The target was a ferredoxin from Ktedonobacter, or possibly one domain of it.

Target sequence: MHEPIIESHLQQYTQACNYCHAVCEQTLHYCLHKGGRLLQGDCVQALIDCSQICQLTQDLTLRQSPLQERARDLCAEACHRCTQTCQQFQEDAQMHACANMCQQCATACQ

Starting minibinder: NEEDVESVRGHFDIFAAFIERNPGAYEFAMRQFDGFLEFFADDPEMRELVERFMRELREIYERYHPDEVDD

All structures and effects described here came from computation, and none was confirmed by experiment.

The first candidate put methionine in place of the binder's Ile14, which lay in helix 1 against the target's Ala22, Val23 and Gln26. Predicted binding was improved, and this became the incumbent, the best design so far. Met14 kept Ala22 and Val23 but left Gln26, while binder Phe18 lost touch with target Asn18. The contacts did not explain the gain, though a side chain without isoleucine's branch near the backbone may have suited the helix better.

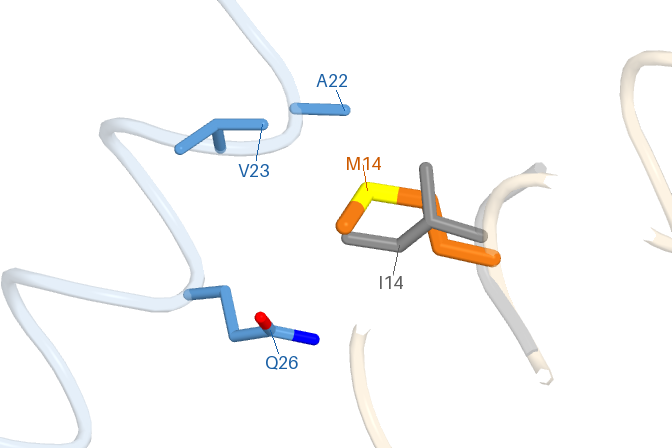
Methionine in place of Ile14 near target Ala22, Val23 and Gln26, with the old side chain gray, the new one orange and the target's residues blue. Each close-up shows one of several predicted models, with close polar atoms joined by dashes; the text counts only contacts that most of the models share.

Next came glutamine in place of His11, leucine in place of Met14 and leucine in place of Tyr61. His11 had hydrogen-bonded to target Gln26 and touched Ala97, Met14 had covered Ala22 and Val23, and Tyr61, in helix 3, had no lasting target contact. This candidate was predicted to bind better, and all three substitutions were carried forward. Their contacts mirrored the old ones. Elsewhere, binder Ser7 and Phe36 gained contact with target Ala93 and Phe18 regained Asn18, although Ser7 lost its hydrogen bond to Gln94. The binder perhaps sat more snugly, but no one substitution could be credited.

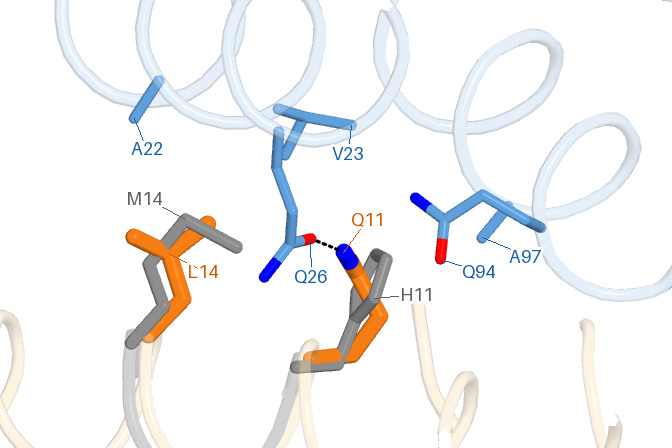
Glutamine in place of His11 and leucine in place of Met14, with target Ala22, Val23, Gln26, Gln94 and Ala97.

The third candidate had arginine in place of Glu3, aspartate in place of Asn22 and alanine in place of Phe39. Glu3 had formed a salt bridge with target Lys34, and the loop residue Asn22 a hydrogen bond with Gln15. Phe39, in helix 2, had rested on Glu91, Asp92, Ala93 and His96. Predicted binding was reduced, so the incumbent stayed. Arg3 touched target Tyr30 but brought positive charge close to Lys34, Asp22 added a hydrogen bond to Tyr19, and Ala39 reached only His96. Charge repulsion, lost packing or both were plausible causes.

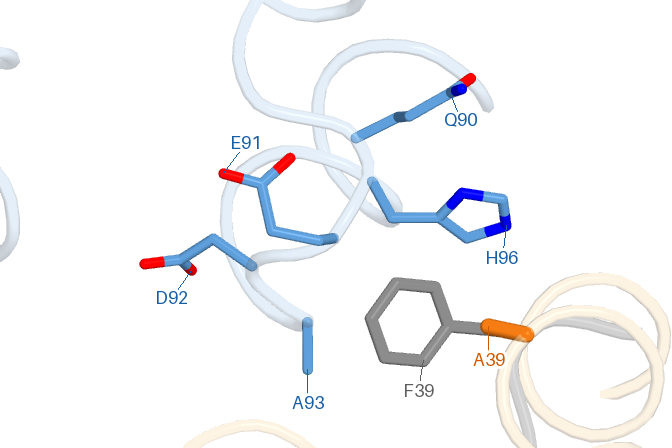
Alanine in place of Phe39, beside target Gln90, Glu91, Asp92, Ala93 and His96.

Helix 2 then received asparagine in place of Arg31 and serine in place of Gly35. Arg31 had leaned on target Gln104, and the backbones of Arg31 and Gly35 had hydrogen-bonded to Asn100 and His96, respectively. The pair was predicted to improve binding and joined the incumbent. Asn31 hydrogen-bonded to both Asn100 and Gln104. Ser35 kept the backbone bond, added a side-chain bond to His96 and nestled against His96 and Asn100. Short polar side chains seemed well matched to this polar stretch, though their separate contributions were unknown.

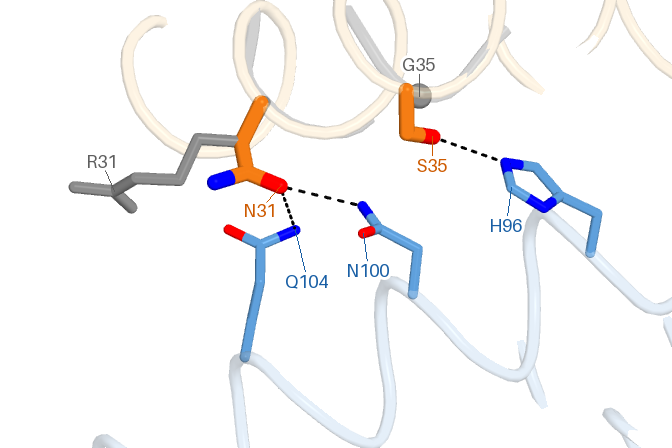
Asparagine in place of Arg31 and serine in place of Gly35, with target His96, Asn100 and Gln104.

Histidine was tried in place of Phe39, the ring lying on the target's Glu91, Asp92, Ala93 and His96. Predicted binding was unchanged, and phenylalanine stayed. His39 lost Asp92 but kept the rest and hydrogen-bonded to the backbone of Glu91, while binder Glu3 came near the like-charged Asp92. A polar ring could apparently do much the same job here.

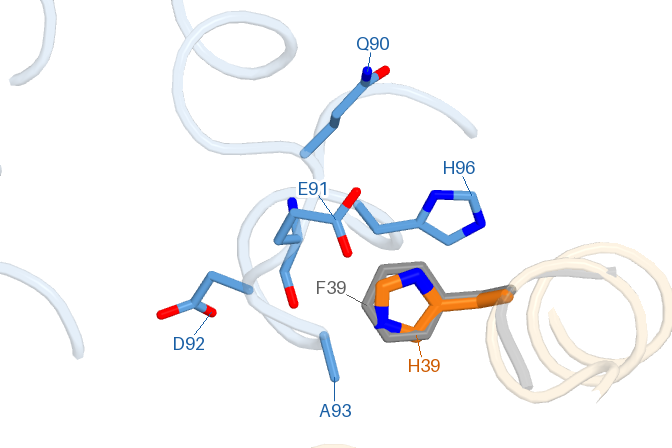
Histidine in place of Phe39, with target Gln90, Glu91, Asp92, Ala93 and His96.

Aspartate in place of Asn22, the loop residue bonded to target Gln15, was then tested alone. It made no real difference to predicted binding and was not kept. Asp22 hydrogen-bonded to both Gln15 and Tyr19. The added bond may only have repaid the cost of drawing a charged group away from water.

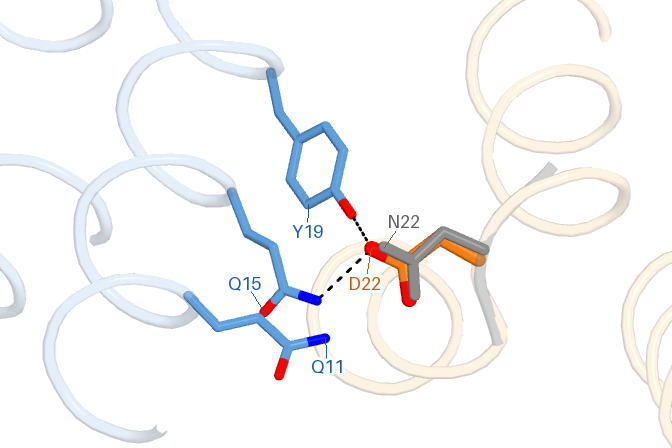
Aspartate in place of Asn22, with the target's Gln11, Gln15 and Tyr19.

The seventh candidate put leucine in place of Ala25 and glutamate in place of Phe28, both in helix 2. Ala25 had touched target Tyr19, and Phe28 had lain across Ala16, Tyr19 and Met101. It was predicted to bind far worse than the incumbent. Leu25 contacted Gln15 and Tyr19, but Glu28 abandoned the ring's partners for Gln104. Hydrogen bonds from binder Gly10 to Gln26 and from Asn31 to Asn100 also vanished. A carboxylate was probably a poor cover for this hydrophobic patch, and the bulkier leucine may have added strain.

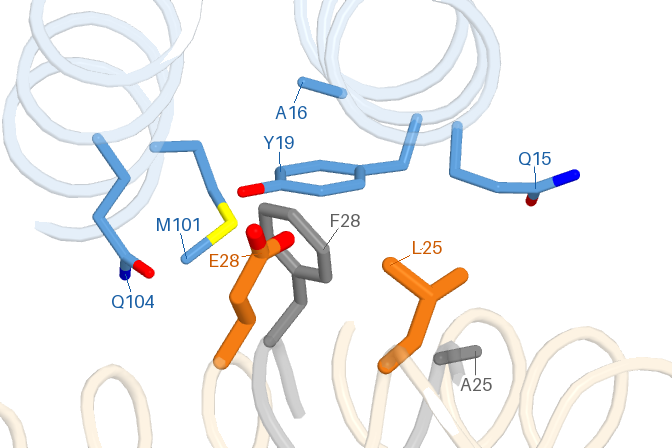
Leucine in place of Ala25 and glutamate in place of Phe28, with target Gln15, Ala16, Tyr19, Met101 and Gln104.

Asparagine in place of Gln32 came together with tryptophan in place of Phe39. Gln32, in helix 2, had touched target Met101 and hydrogen-bonded to Asn100, Gln104 and the backbones of Ala97 and Met101. Phe39 had covered Glu91 through Ala93, and His96. Predicted binding was sharply reduced, and the candidate was dropped. It could not be placed reliably on the target, so no contacts could be read. Asparagine may have been a short, polar misfit, or tryptophan too large.

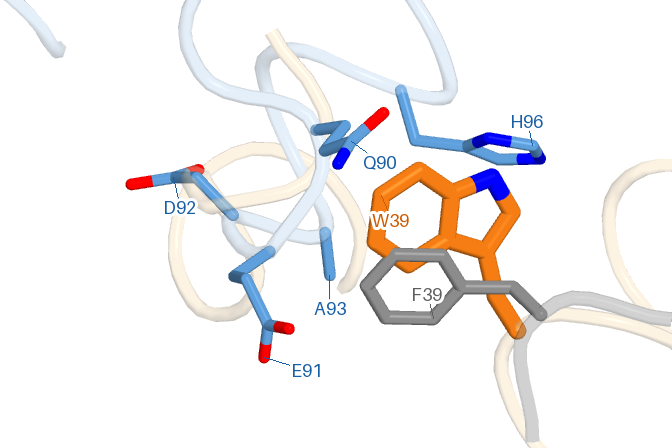
Tryptophan in place of Phe39, laid onto the earlier design's pose, with target Gln90, Glu91, Asp92, Ala93 and His96.

Back in helix 1, alanine went in place of Ser7, which sat against target Ala93 and Gln94. Predicted binding held steady, and serine remained. Ala7 touched the same residues, suggesting that the hydroxyl contributed little in this incumbent.

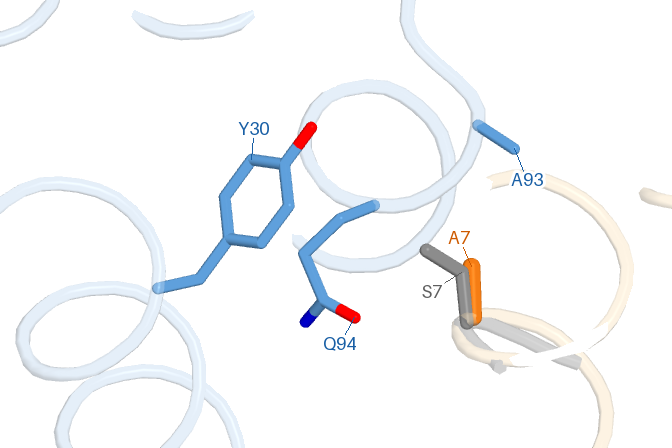
Alanine in place of Ser7, with target Tyr30, Ala93 and Gln94.

The tenth candidate combined alanine in place of Ser7 with histidine in place of Phe39, positions that both touched target Ala93 from different helices. It was predicted to bind about as well as the incumbent, which stood. Ala7 kept Ala93 and Gln94, and His39 met Glu91, Ala93 and His96, this time without the backbone hydrogen bond. That bond therefore seemed to matter little.

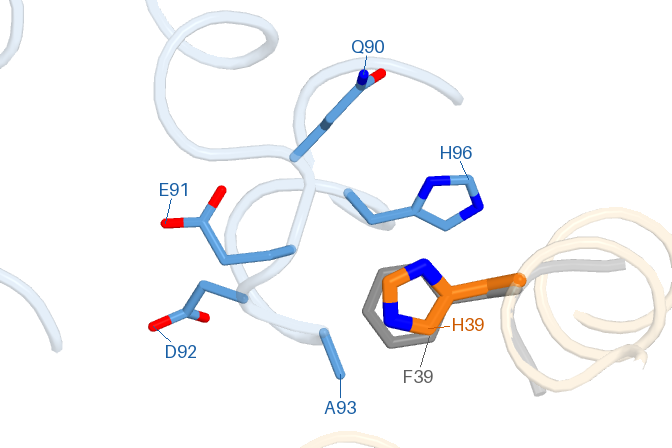
Histidine in place of Phe39 in the tenth candidate, with target Gln90, Glu91, Asp92, Ala93 and His96.

Arginine was then put in place of Ala41, a binder loop residue with no persistent target contact. Predicted binding was unchanged, and alanine was retained. Arg41 found no steady partner either, so its charge was presumably too remote to count.

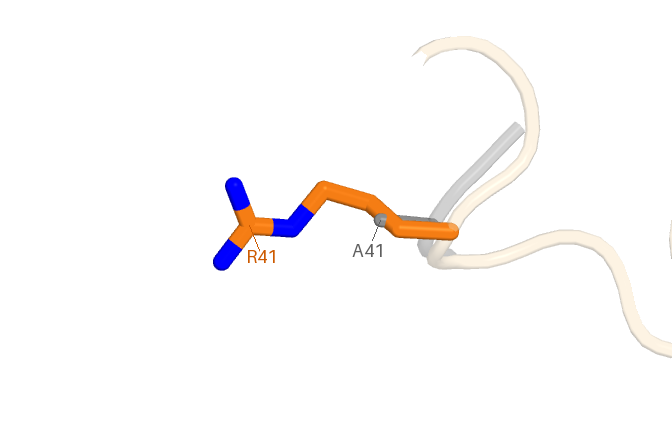
Arginine in place of Ala41, with no target residue near enough to be drawn.

Another pairing put aspartate in place of Asn22, partner of target Gln15, and histidine in place of Phe39, which covered Glu91 through Ala93, and His96. Predicted binding stayed level, leaving the incumbent as it was. Asp22 bonded to Gln15 and Tyr19, His39 to the backbone of Glu91, and the backbone of binder Ala25 to Tyr19. These extra hydrogen bonds may simply have replaced bonds to water.

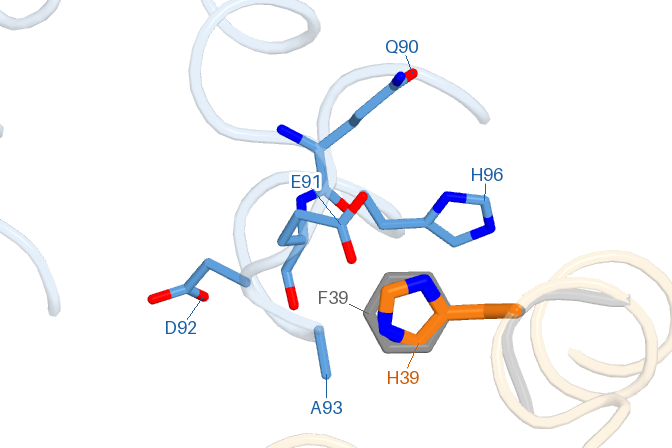
Histidine in place of Phe39 in the twelfth candidate, with target Gln90, Glu91, Asp92, Ala93 and His96.

The thirteenth candidate carried tryptophan in place of Phe15, aspartate in place of Asn22 and valine in place of Gln32. Phe15, in helix 1, had rested on target Tyr19, Asn22 had bonded to Gln15, and Gln32 had bonded to Ala97, Asn100, Met101 and Gln104. Predicted binding was essentially unchanged, and nothing was adopted. Trp15 reached Met101 as well as Tyr19, Asp22 bonded only to Tyr19, and Val32 merely touched Ala97. The backbones of binder Ala25 and Phe28 gained bonds to Tyr19 and Gln104, while Asn31 and Ser35 let go of Asn100. Gln32's network thus appeared replaceable, perhaps because new packing and backbone bonds compensated.

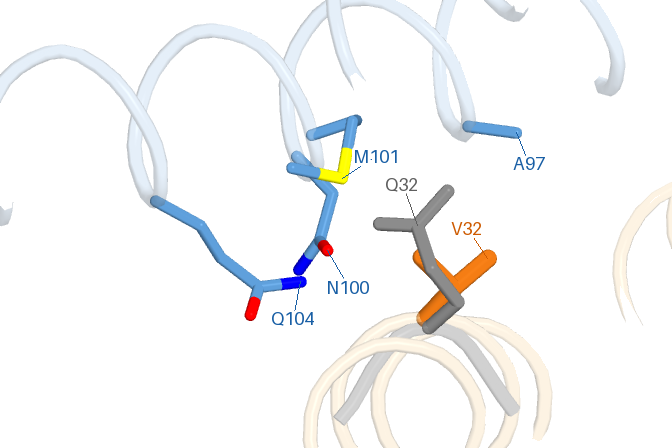
Valine in place of Gln32, with target Ala97, Asn100, Met101 and Gln104.

Leucine in place of Phe18 was paired with tryptophan in place of Gln32. Phe18, in helix 1, had spanned target Asn18, Tyr19 and Ala22, while Gln32 had reached the backbones of Ala97 and Met101. Together they were predicted to impair binding severely and were set aside. No trustworthy complex emerged. Tryptophan may have been too bulky where glutamine and valine had fitted, but the loss of the Phe18 ring could also have been responsible.

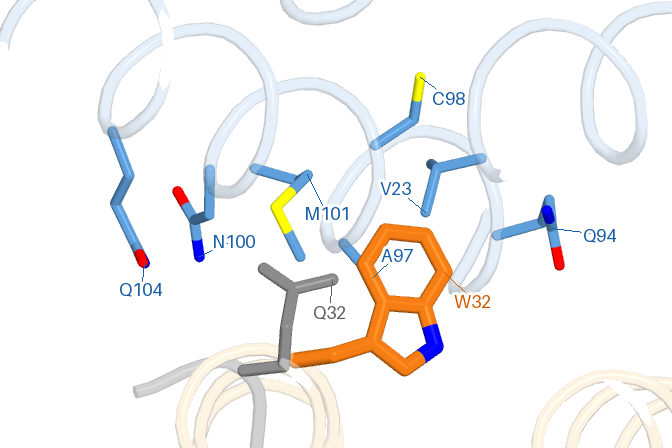
Tryptophan in place of Gln32, with target Val23, Gln94, Ala97, Cys98, Asn100, Met101 and Gln104.

Then came isoleucine in place of Leu14, isoleucine in place of Phe28 and arginine in place of Asn31. Leu14 had touched target Ala22 and Val23, Phe28 had covered Ala16, Tyr19 and Met101, and Asn31 had bonded to Asn100 and Gln104. Predicted binding fell far below the incumbent's. Ile14 added contact with Gln26, but Ile28 missed Ala16, Arg31 bonded only to Gln104, and binder Ser35 lost Asn100. The smaller side chain at 28 may have left a gap, although restoring the starting residues at 14 and 31 could also have undone earlier gains.

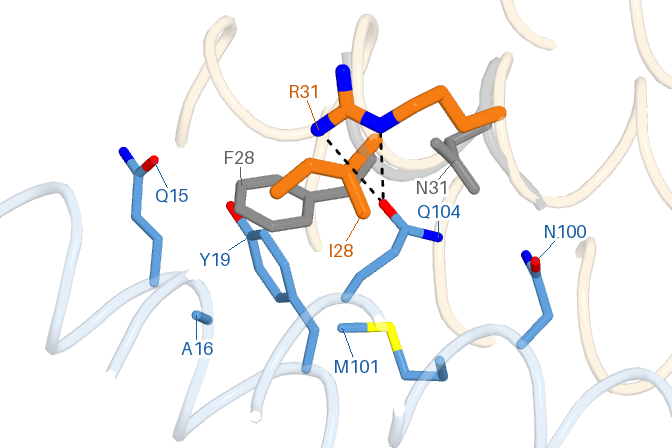
Isoleucine in place of Phe28 and arginine in place of Asn31, with target Gln15, Ala16, Tyr19, Asn100, Met101 and Gln104.

The sixteenth candidate had phenylalanine in place of Ser7, phenylalanine in place of Asn22 and valine in place of Phe28. Their old target partners were Ala93 and Gln94 for Ser7, Gln15 for Asn22, and Ala16, Tyr19 and Met101 for Phe28. It was predicted to bind much worse and was discarded. Its position on the target was too uncertain to show contacts. Valine probably underfilled the space at 28, though either new ring might have crowded the interface.

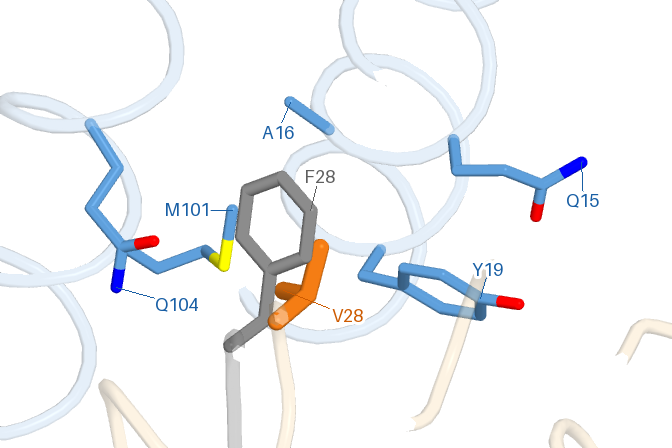
Valine in place of Phe28, with target Gln15, Ala16, Tyr19, Met101 and Gln104.

Lysine was tried in place of Ala25, whose methyl group sat against target Tyr19. This substitution alone was predicted to impair binding greatly, and alanine stayed. Lys25 left Tyr19, touching Gln15 and hydrogen-bonding to Asn18 instead. Binder Leu14 lost Val23, and the bonds from Asn22 to Gln15 and from Gln32 to the Met101 backbone disappeared. The site seemed to need a small residue, which would also fit the earlier candidate with leucine there.

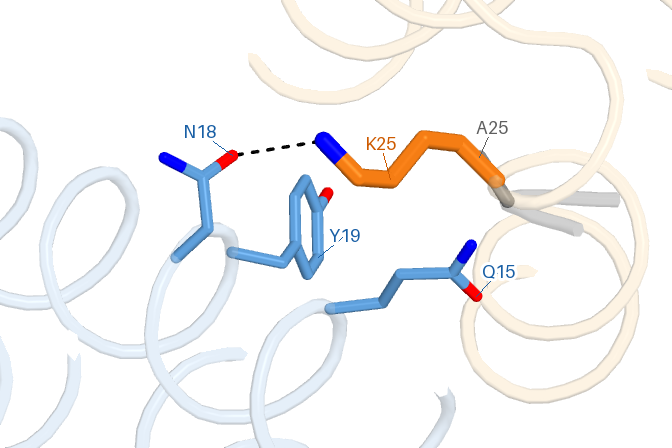
Lysine in place of Ala25, with target Gln15, Asn18 and Tyr19.

The best design overall was therefore the fourth candidate, predicted to bind far better than the starting minibinder and modelled with a confident interface. It differed from the start by Gln11, Leu14, Asn31, Ser35 and Leu61.

Final sequence: NEEDVESVRGQFDLFAAFIERNPGAYEFAMNQFDSFLEFFADDPEMRELVERFMRELREILERYHPDEVDD

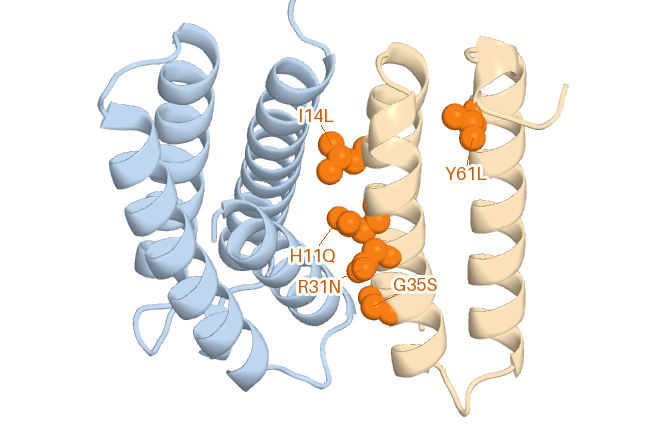
The whole final complex, with the target pale blue, the binder pale orange and the side chains that differ from the start as orange spheres.

The predictions favored a hydrophobic center around the target's Tyr19, built from binder Phe15, Phe18, a small Ala25 and Phe28, which also reached Ala16 and Met101. Beside it, methionine or leucine at binder position 14 covered target Ala22 and Val23, and Phe36 covered Ala93 and Ala97. Around this center they favored neutral polar side chains: Gln11 toward target Gln26, and Asn31 with Ser35 toward His96, Asn100 and Gln104. Gln32 bonded extensively there, although valine was tolerated alongside other substitutions. Toward the edges, the best design kept an acidic residue at 3 facing target Lys34, a small one at 7, asparagine at 22, where aspartate served equally, and a ring at 39, where histidine matched phenylalanine.

The clearest thing to avoid was lysine, and probably any bulky residue, at binder position 25. Every candidate that replaced Phe28 was also predicted to bind far worse, though each carried other substitutions. The same caveat applied to the warnings against positive charge at 3, phenylalanine at 7 or 22, leucine at 18, asparagine or tryptophan at 32, and alanine or tryptophan at 39. Extra hydrogen bonds at the edges earned no predicted gain, so the predictions favored keeping the aromatic center intact and fitting compact polar residues against the target's His96 to Gln104 stretch.